# Mutations at the interface of a SixA minibinder

The target is the phosphohistidine phosphatase SixA from Cyclobacteriaceae.

Target sequence: MAPQKLLFILRHGDAEPGIGHLGDLRRPLSEKGKIKINQLSNILKSRGVAFDLILVSPSARTSETVEIITKHINYKKISVEDEIYEAETIDLMHLINKTDKNVENLLLVGHNPALSSLVSFITGVDSINMLPGMLSIIEIQVEDWDQVGGETGVLRESL

Starting binder sequence: PTLRQLRRIRKVLDFLKQEKKAEYAALKRELRRTPPGDTERVEALQAAARAPMRAKLFFFRLLLAVDREMQRIEAAGGSDDDDEAAEE

Predicted complex (target, then binder):
């Protein structure tokens, strides 16, 4: 039997506003956002969660989200993926599909609306609305990441 | 380079990125309107979308590099006022 693959989809925590379009990259997490991500990190730690690979957008708010998550949670690799910033669902699917087959626990940290659409596509659950700092945990029903597509995963939990 | 020069470069890179992003979006819109059974046209549109997607990413990476250099100068105490001091 192949090991169970889990896909963790995390929308960055609540963030402060930016000044203009070019200021968006530097928008930091709000205090409310940091608190929620810290609460999430504590839950994952208590469950013994560890990540084989973390894919994260290059923005300040997504980087800070990963910093908080990984303060107490083990991981093997973090990869900053520039294409996650302003991604559409298909761009995120390409990142997932090219993931090494030895990765079991994959975390992707990004932005809406692409994240909500991604979860809905993979799980077949309509009307997914990922709030800031919300984590969707998807049980992958196929053997390899390159086989992940529409309705190939089951939404197990939203935190 | 000065913070003012870097800001100008960042604006140009952002403009170029947005142009390629729009080009990519238009091709994806055409792909959504194409019947999935028309496999030759679907493949042609997917292939055509690769170049603007790569160009968008290239300009974004340059923009990130420029923004990181600006942050380095800002952390070292640099400001727009340093532009005039550097001309001496």
């Amino acid at each position: 039997m192949a090991p169970q693959k889990l896909l963790f989809i995390l929308r960055h925590g609540d963030a402060e506003p930016g000044i203009g379009h070019l200021g968006d990259l530097r928008r930091p997490l709000s205090e409310k956002g940091k608190i929620k991500i810290n609460q999430l990190s504590n839950i994952l730690k208590s469950r013994g969660v560890a990540f084989d690979l973390i894919l994260v957008s290059p923005s300040a708010r997504t980087s800070e989200t990963v910093e908080i998550i990984t303060k107490h949670i083990n991981y093997k690799k973090i990869s900053v993926e520039d294409e996650i910033y302003e991604a559409e669902t298909i761009d995120l699917m390409h990142l997932i599909n090219k993931t090494d087959k030895n990765v079991e626990n994959l975390l992707l940290v990004g932005h809406n609306p692409a994240l909500s659409s991604l979860v809905s596509f993979i799980t077949g659950v309509d009307s997914i609305n990922m709030l800031p700092g919300m984590l969707s945990i998807i049980e992958i029903q196929v053997e390899d990441w390159d086989q992940v597509g529409g309705e190939t995963g089951v939404l197990r939990e939203s935190l | 380079p000065t913070l003012r020069q870097l800001r100008r470069i960042r604006k140009v890179l952002d403009f170029l990125k947005q142009e390629k992003k729009a080009e990519y979006a238009a091709l994806k819109r055409e792909l959504r309107r194409t019947p999935p059974g028309d496999t030759e046209r679907v493949e042609a549109l997917q292939a055509a979308a690769r170049a603007p997607m790569r160009a968008k990413l290239f300009f974004f990476r340059l923009l990130l590099a420029v923004d990181r250099e600006m942050q380095r100068i800002e952390a070292a105490g640099g400001s727009d006022d340093d532009d005039e001091a550097a001309e001496e």

All structures and effects on binding here are computed rather than measured, and reflect how a predictive model judges the interface.

## The hydrophobic patch and its charged neighbours

The first variant carries L64->V in helix 2 of the binder, where leucine rests against target L25 and P58. Predicted affinity decreases, so the starting design remains the incumbent, the best design so far and the parent of the next variant. The valine variant cannot be placed reliably on the target. Valine is shorter than leucine and less suited to a helix, and either difference could loosen the packing.

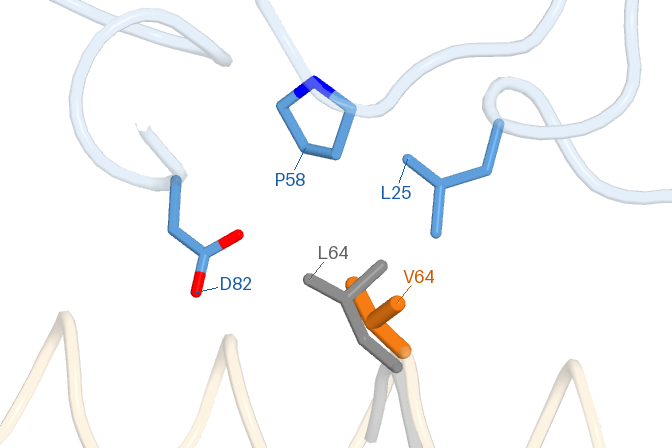
L64->V beside target L25, P58 and D82, with the old side chain in gray, the new one in orange and target residues in blue. Throughout, dashed lines are the polar contacts of just the one model drawn; a bond that most other predictions lack is treated as absent in the text.

K56->Y replaces a helix 2 lysine that only grazes target E86. The modelled interface deteriorates sharply, and lysine stays. No dependable binding geometry emerges. So light a contact hardly explains the loss, although lysine may attract the glutamate from a distance, and a bulky ring may not fit.

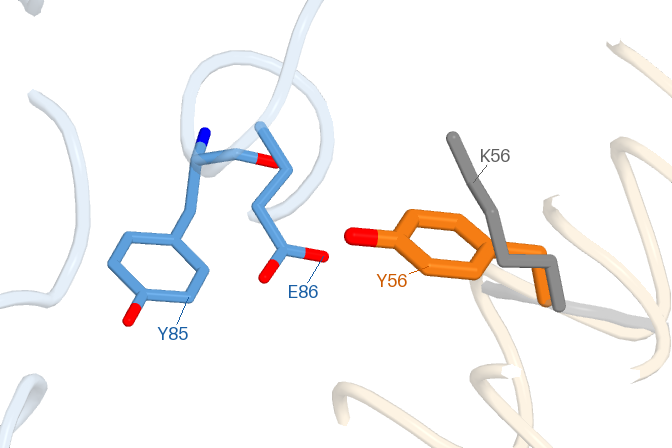
K56->Y near target Y85 and E86, with the variant superimposed on the earlier design's pose.

On helix 1, K17->F changes a lysine that forms a salt bridge with the same target E86. This mutation is predicted to be severely damaging and is dropped. The complex becomes uncertain, plausibly because phenylalanine offers the carboxylate neither a positive charge nor a conventional hydrogen bond.

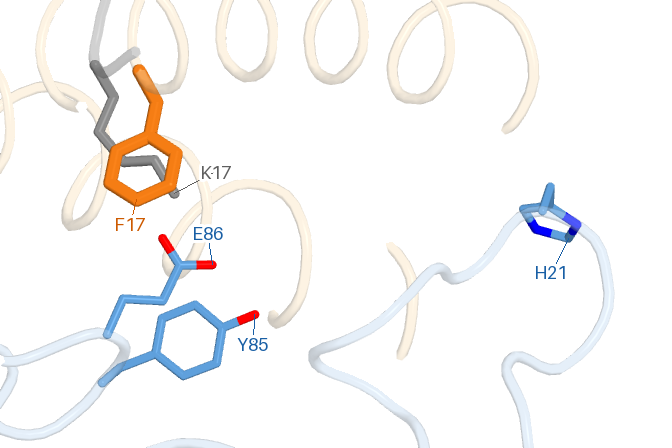
K17->F with target H21, Y85 and E86.

F60->H alters the helix 2 ring that nestles among target L25, P58, D82 and Y85. The variant underperforms the incumbent in silico by a wide margin, and its position on the target is unresolved. Histidine is aromatic but smaller and more polar than phenylalanine, so it probably makes a poor partner for the target's leucine and proline.

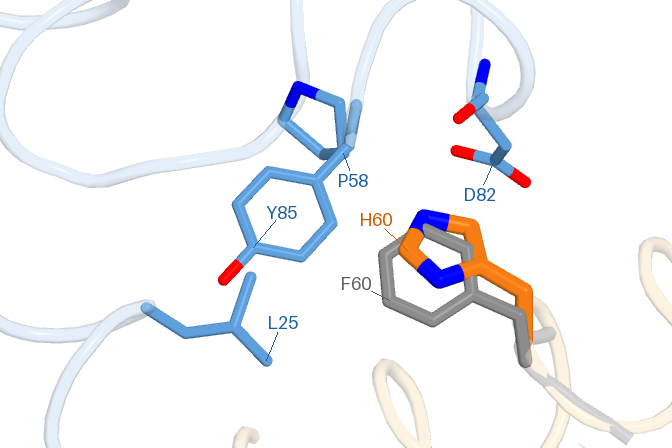
F60->H among target L25, P58, D82 and Y85, with the variant superimposed on the earlier design's pose.

## Around target R26

Binder Q71, further along helix 2, lies against target R26. With Q71->D, predicted affinity decreases, and glutamine is retained. An acid beside an arginine might be expected to form a salt bridge, but the prediction yields no trustworthy arrangement. Aspartate's short reach and low helix propensity may outweigh the attraction.

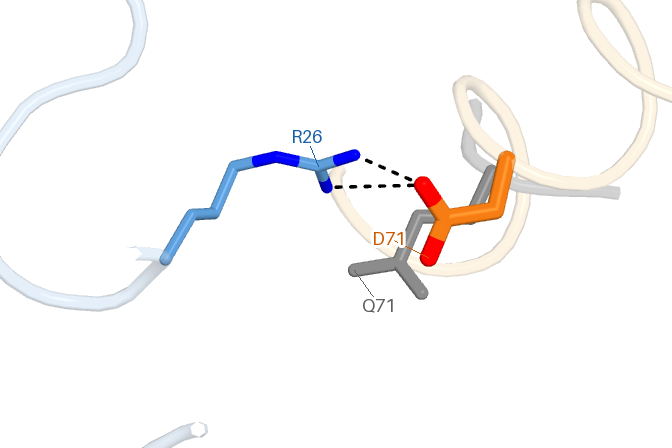
Q71->D beside target R26.

R10->W replaces a helix 1 arginine that leans on target L22 and sits near the positive charge of target R26. The modelled interface improves, and this variant becomes the incumbent. Tryptophan only brushes target H21 and L22. Elsewhere, binder D67 gains packing against target L25, while binder Q71 loses its packing against R26. Since the new ring touches so little, relief of charge repulsion is a likelier explanation than added hydrophobic contact.

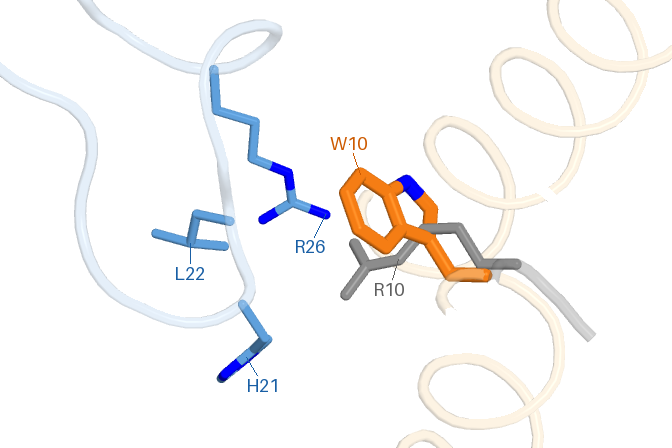
R10->W with target H21, L22 and R26.

Q71->D is next made in the design carrying W10, where the glutamine has only marginal contact with target R26. Predicted affinity decreases steeply, and the mutation is set aside. Once more there is no reliable complex to inspect. A large penalty at so lightly engaged a position suggests that the trouble lies in introducing aspartate, perhaps through its effect on the helix.

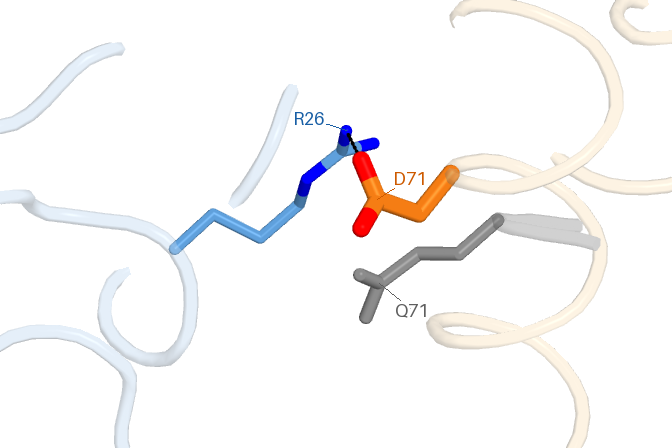
Q71->D in the W10 design, beside target R26.

## The central ring and the surrounding salt bridges

F60->T removes the binder's ring from its seat among target L25, P58, D82 and Y85. The change is predicted to be highly damaging, so F60 stays. The model cannot settle on a placement for this variant. Small, polar and branched close to the backbone, threonine probably leaves much of the patch uncovered.

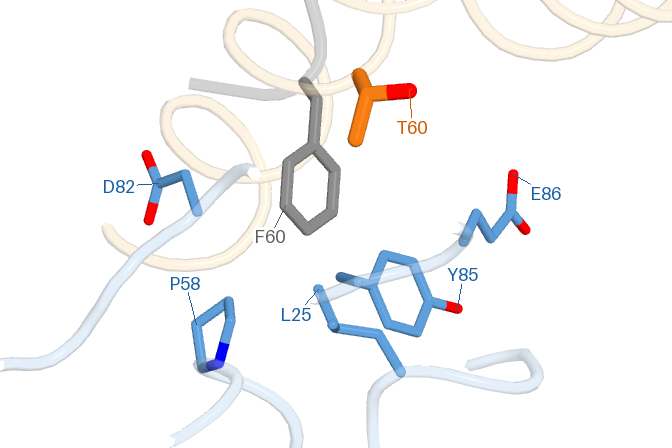
F60->T with target L25, P58, D82, Y85 and E86.

Binder D67 on helix 2 touches target L25 and forms a salt bridge with target R26. D67->E keeps the charge and adds one methylene group. The modelled interface deteriorates greatly, and the incumbent stands. With no credible bound structure the cause is uncertain, but the longer side chain may be unable to satisfy both contacts. A chemically conservative mutation can still be a large geometric change.

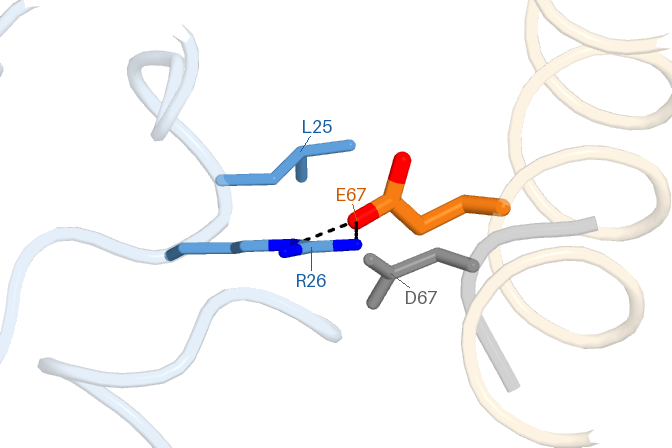
D67->E beside target L25 and R26.

K17->R also preserves charge, this time at the binder lysine paired with target E86. The variant underperforms in silico and is not carried forward. Arginine keeps the salt bridge, and binder K28 gains one with target E88, but binder D67 loses its packing against target L25. These contacts do not clearly explain the result, though the larger charged group may nudge the binder out of position.

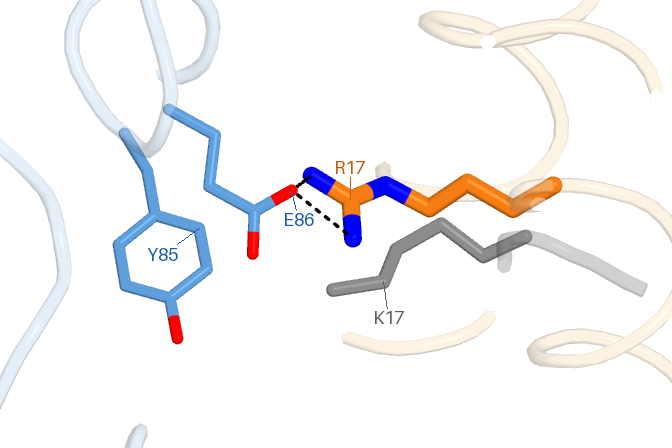
K17->R with target Y85 and E86.

R61->M substitutes a helix 2 arginine that both lies against target D82 and pairs with its charge. A large decrease in predicted affinity follows, and arginine is kept. The variant's binding mode is undetermined. Methionine resembles the nonpolar stem of arginine, so the missing charged tip is the likely cause.

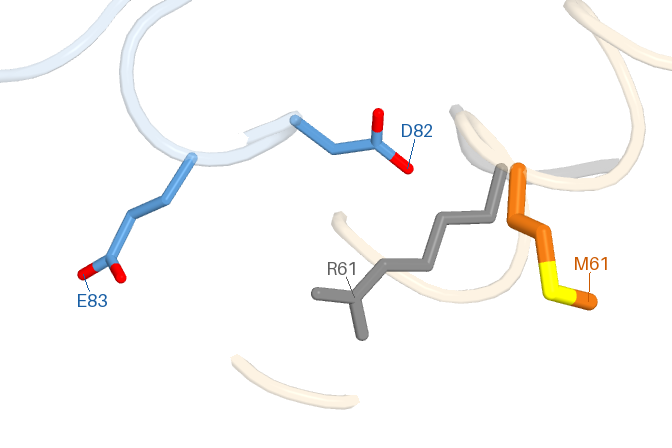
R61->M with target D82 and E83.

## A binder loop and the target's acidic surface

D80->E falls in a binder loop, where the aspartate makes no consistent contact with the target. It is predicted to be tolerated, with essentially no change, and the incumbent keeps D80. Glutamate finds no steady partner either. The contrast with the same exchange at binder position 67 suggests that length matters mainly where a side chain has contacts to satisfy.

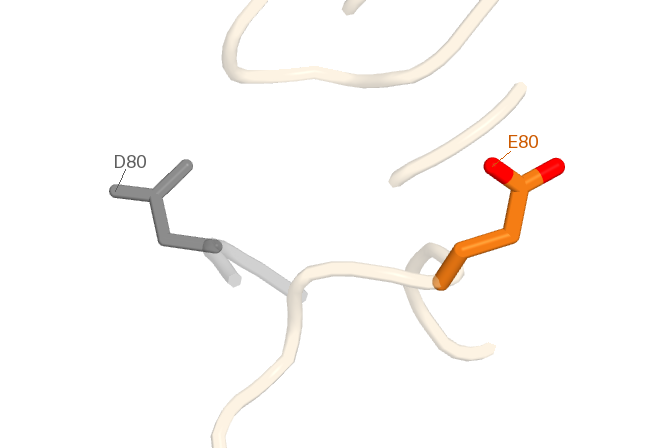
D80->E with the old binder superimposed on the new pose and no target residue near enough to draw.

M53->K changes a helix 2 methionine that likewise has no stable partner on the target. Predicted affinity increases greatly, and the variant, carrying both W10 and K53, becomes the incumbent. The lysine forms salt bridges with target E88 and D91. Target E88 also gains a hydrogen bond from binder Y24 and a salt bridge from binder K28. The added positive charge appears to complement acids that methionine could not engage, and it may steady the neighbouring contacts from helix 1.

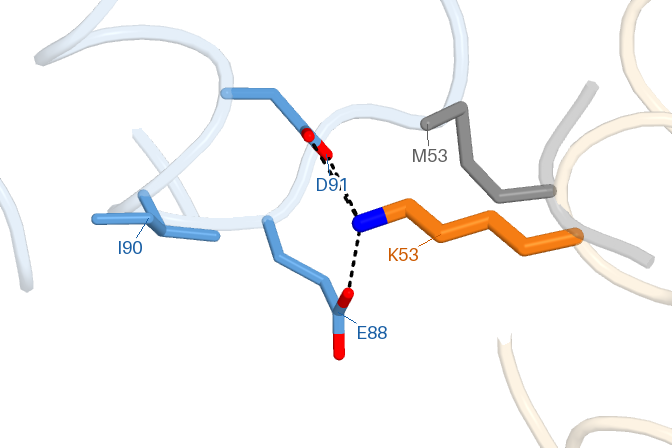
M53->K with target E88, I90 and D91.

In this background, K17->Y replaces the binder lysine that bridges to target E86. The modelled interface deteriorates, so lysine remains. Tyrosine makes a hydrogen bond to E86 in place of the salt bridge. Also lost are the hydrogen bond from binder R7 to target H21, the bridge from binder K53 to target E88, and the packing of binder L57 against target E83. Taken with phenylalanine and arginine, the result suggests that this position needs both the charge and the slender shape of lysine.

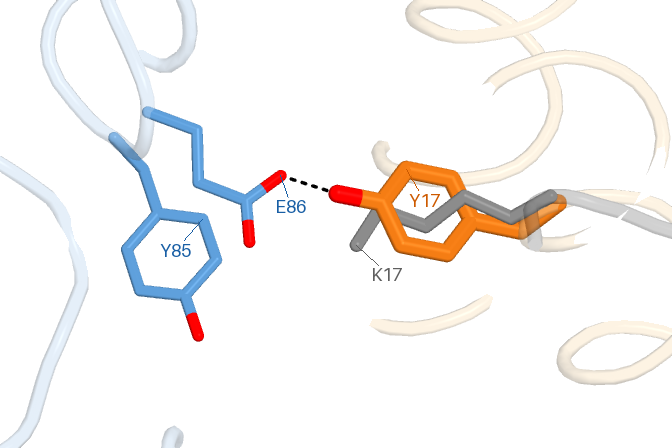
K17->Y with target Y85 and E86.

R61->A truncates a binder arginine that now rests on target D82 and forms salt bridges with both D82 and E83. The mutation is predicted to be damaging and is not adopted. Alanine scarcely reaches D82, and the polar network rearranges. Binder K53 gains a bridge to target E83, binder R32 gains one to target E88, binder Y24 moves its hydrogen bond from target E88 to D91, and binder R7 lets go of target H21. These new pairings may partly offset the missing charge, but the different backgrounds prevent a direct comparison of alanine with methionine.

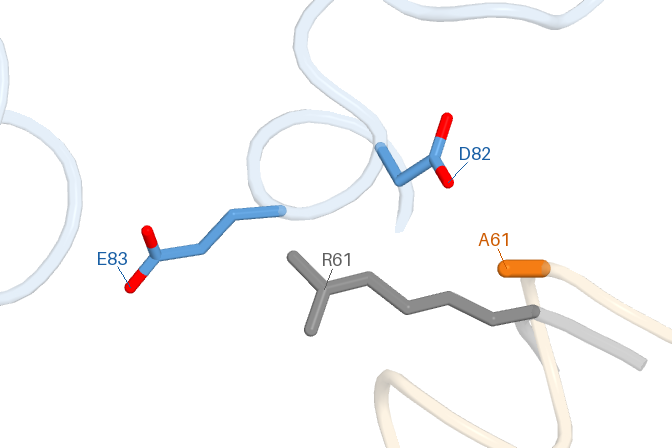
R61->A with target D82 and E83.

## Helix 2 opposite target L25 and R26

Binder M70 makes only glancing contact with target R26. After M70->Q, predicted affinity is about the same, and the incumbent retains methionine. Glutamine lightly touches target H21 and R26. This position appears peripheral enough to accept a polar or a nonpolar side chain of similar length.

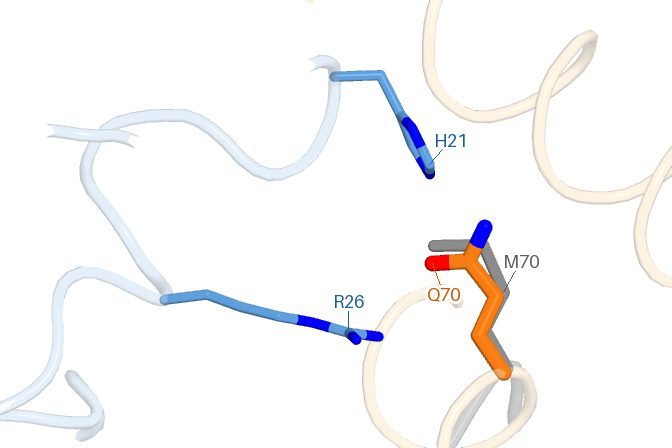
M70->Q near target H21 and R26.

F60->H is now made in the binder carrying W10 and K53, whose phenylalanine still contacts target L25, P58, D82 and Y85. The variant underperforms the incumbent in silico. This time the complex can be interpreted: histidine holds on to D82 and Y85 but loses L25 and P58. That pattern supports the inference that a polar ring serves the nonpolar side of the patch poorly.

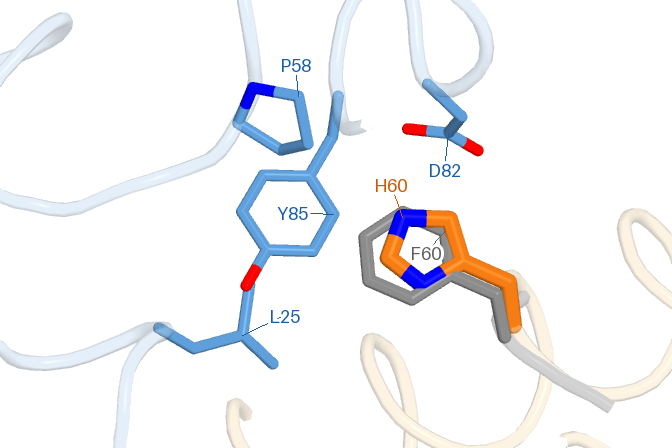
F60->H in the W10 and K53 design, among target L25, P58, D82 and Y85.

F60->Y adds a hydroxyl to the same binder ring, seated against target L25, P58, D82 and Y85. The modelled interface deteriorates severely, and phenylalanine is retained. Like histidine, tyrosine keeps D82 and Y85 while giving up L25 and P58. The hydroxyl may be too bulky or too costly to bury, pushing the ring away from its nonpolar partners.

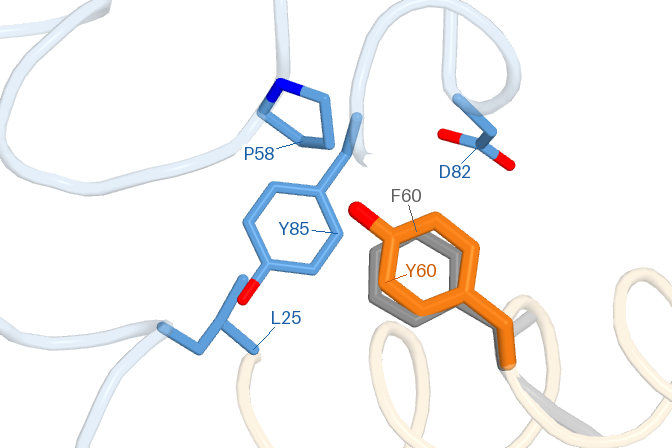
F60->Y among target L25, P58, D82 and Y85.

## The interface as a whole

The best design of the series carries R10->W and M53->K. It far outperforms the starting design in silico, and its interface is predicted with confidence.

Final binder sequence: PTLRQLRRIWKVLDFLKQEKKAEYAALKRELRRTPPGDTERVEALQAAARAPKRAKLFFFRLLLAVDREMQRIEAAGGSDDDDEAAEE

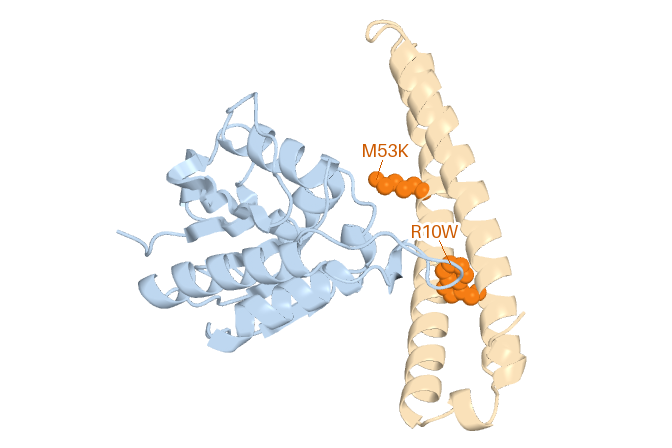
The final complex, with the target in pale blue, the binder in pale orange and the side chains from R10->W and M53->K as orange spheres.

Against this site on SixA, the predictions favor a closely fitted hydrophobic centre. Binder F60 and L64 together cover target L25 and P58, with F60 also reaching D82 and Y85. Phenylalanine is preferred at position 60 over each of the more polar replacements tried, and leucine at 64 over the shorter valine.

Opposite the target's acidic surface, the predictions favor positive side chains. Binder K17, K21 and K56 pair with target E86, binder K28 with E88, binder K53 with E88 and D91, and binder R61 with D82 and E83. Mutations support the choices at 17, 53, 56 and 61. The roles of K21 and K28 rest on modelled contacts alone, as do those of binder R7 at target H21, binder Y24 at target E88 and binder L57 at target E83.

Near target R26 the preferred charge reverses. Binder D67 and E74 supply the salt bridges, and binder position 10 fares better with neutral tryptophan than with arginine. Binder positions 70 and 80 tolerate the mild exchanges tried.

The predictions argue against adding polarity at binder position 60, removing positive charges that face the target's acids, and placing aspartate at 71. They also caution against assuming that equal charges are interchangeable, since lysine is preferred to arginine at 17 and aspartate to glutamate at 67.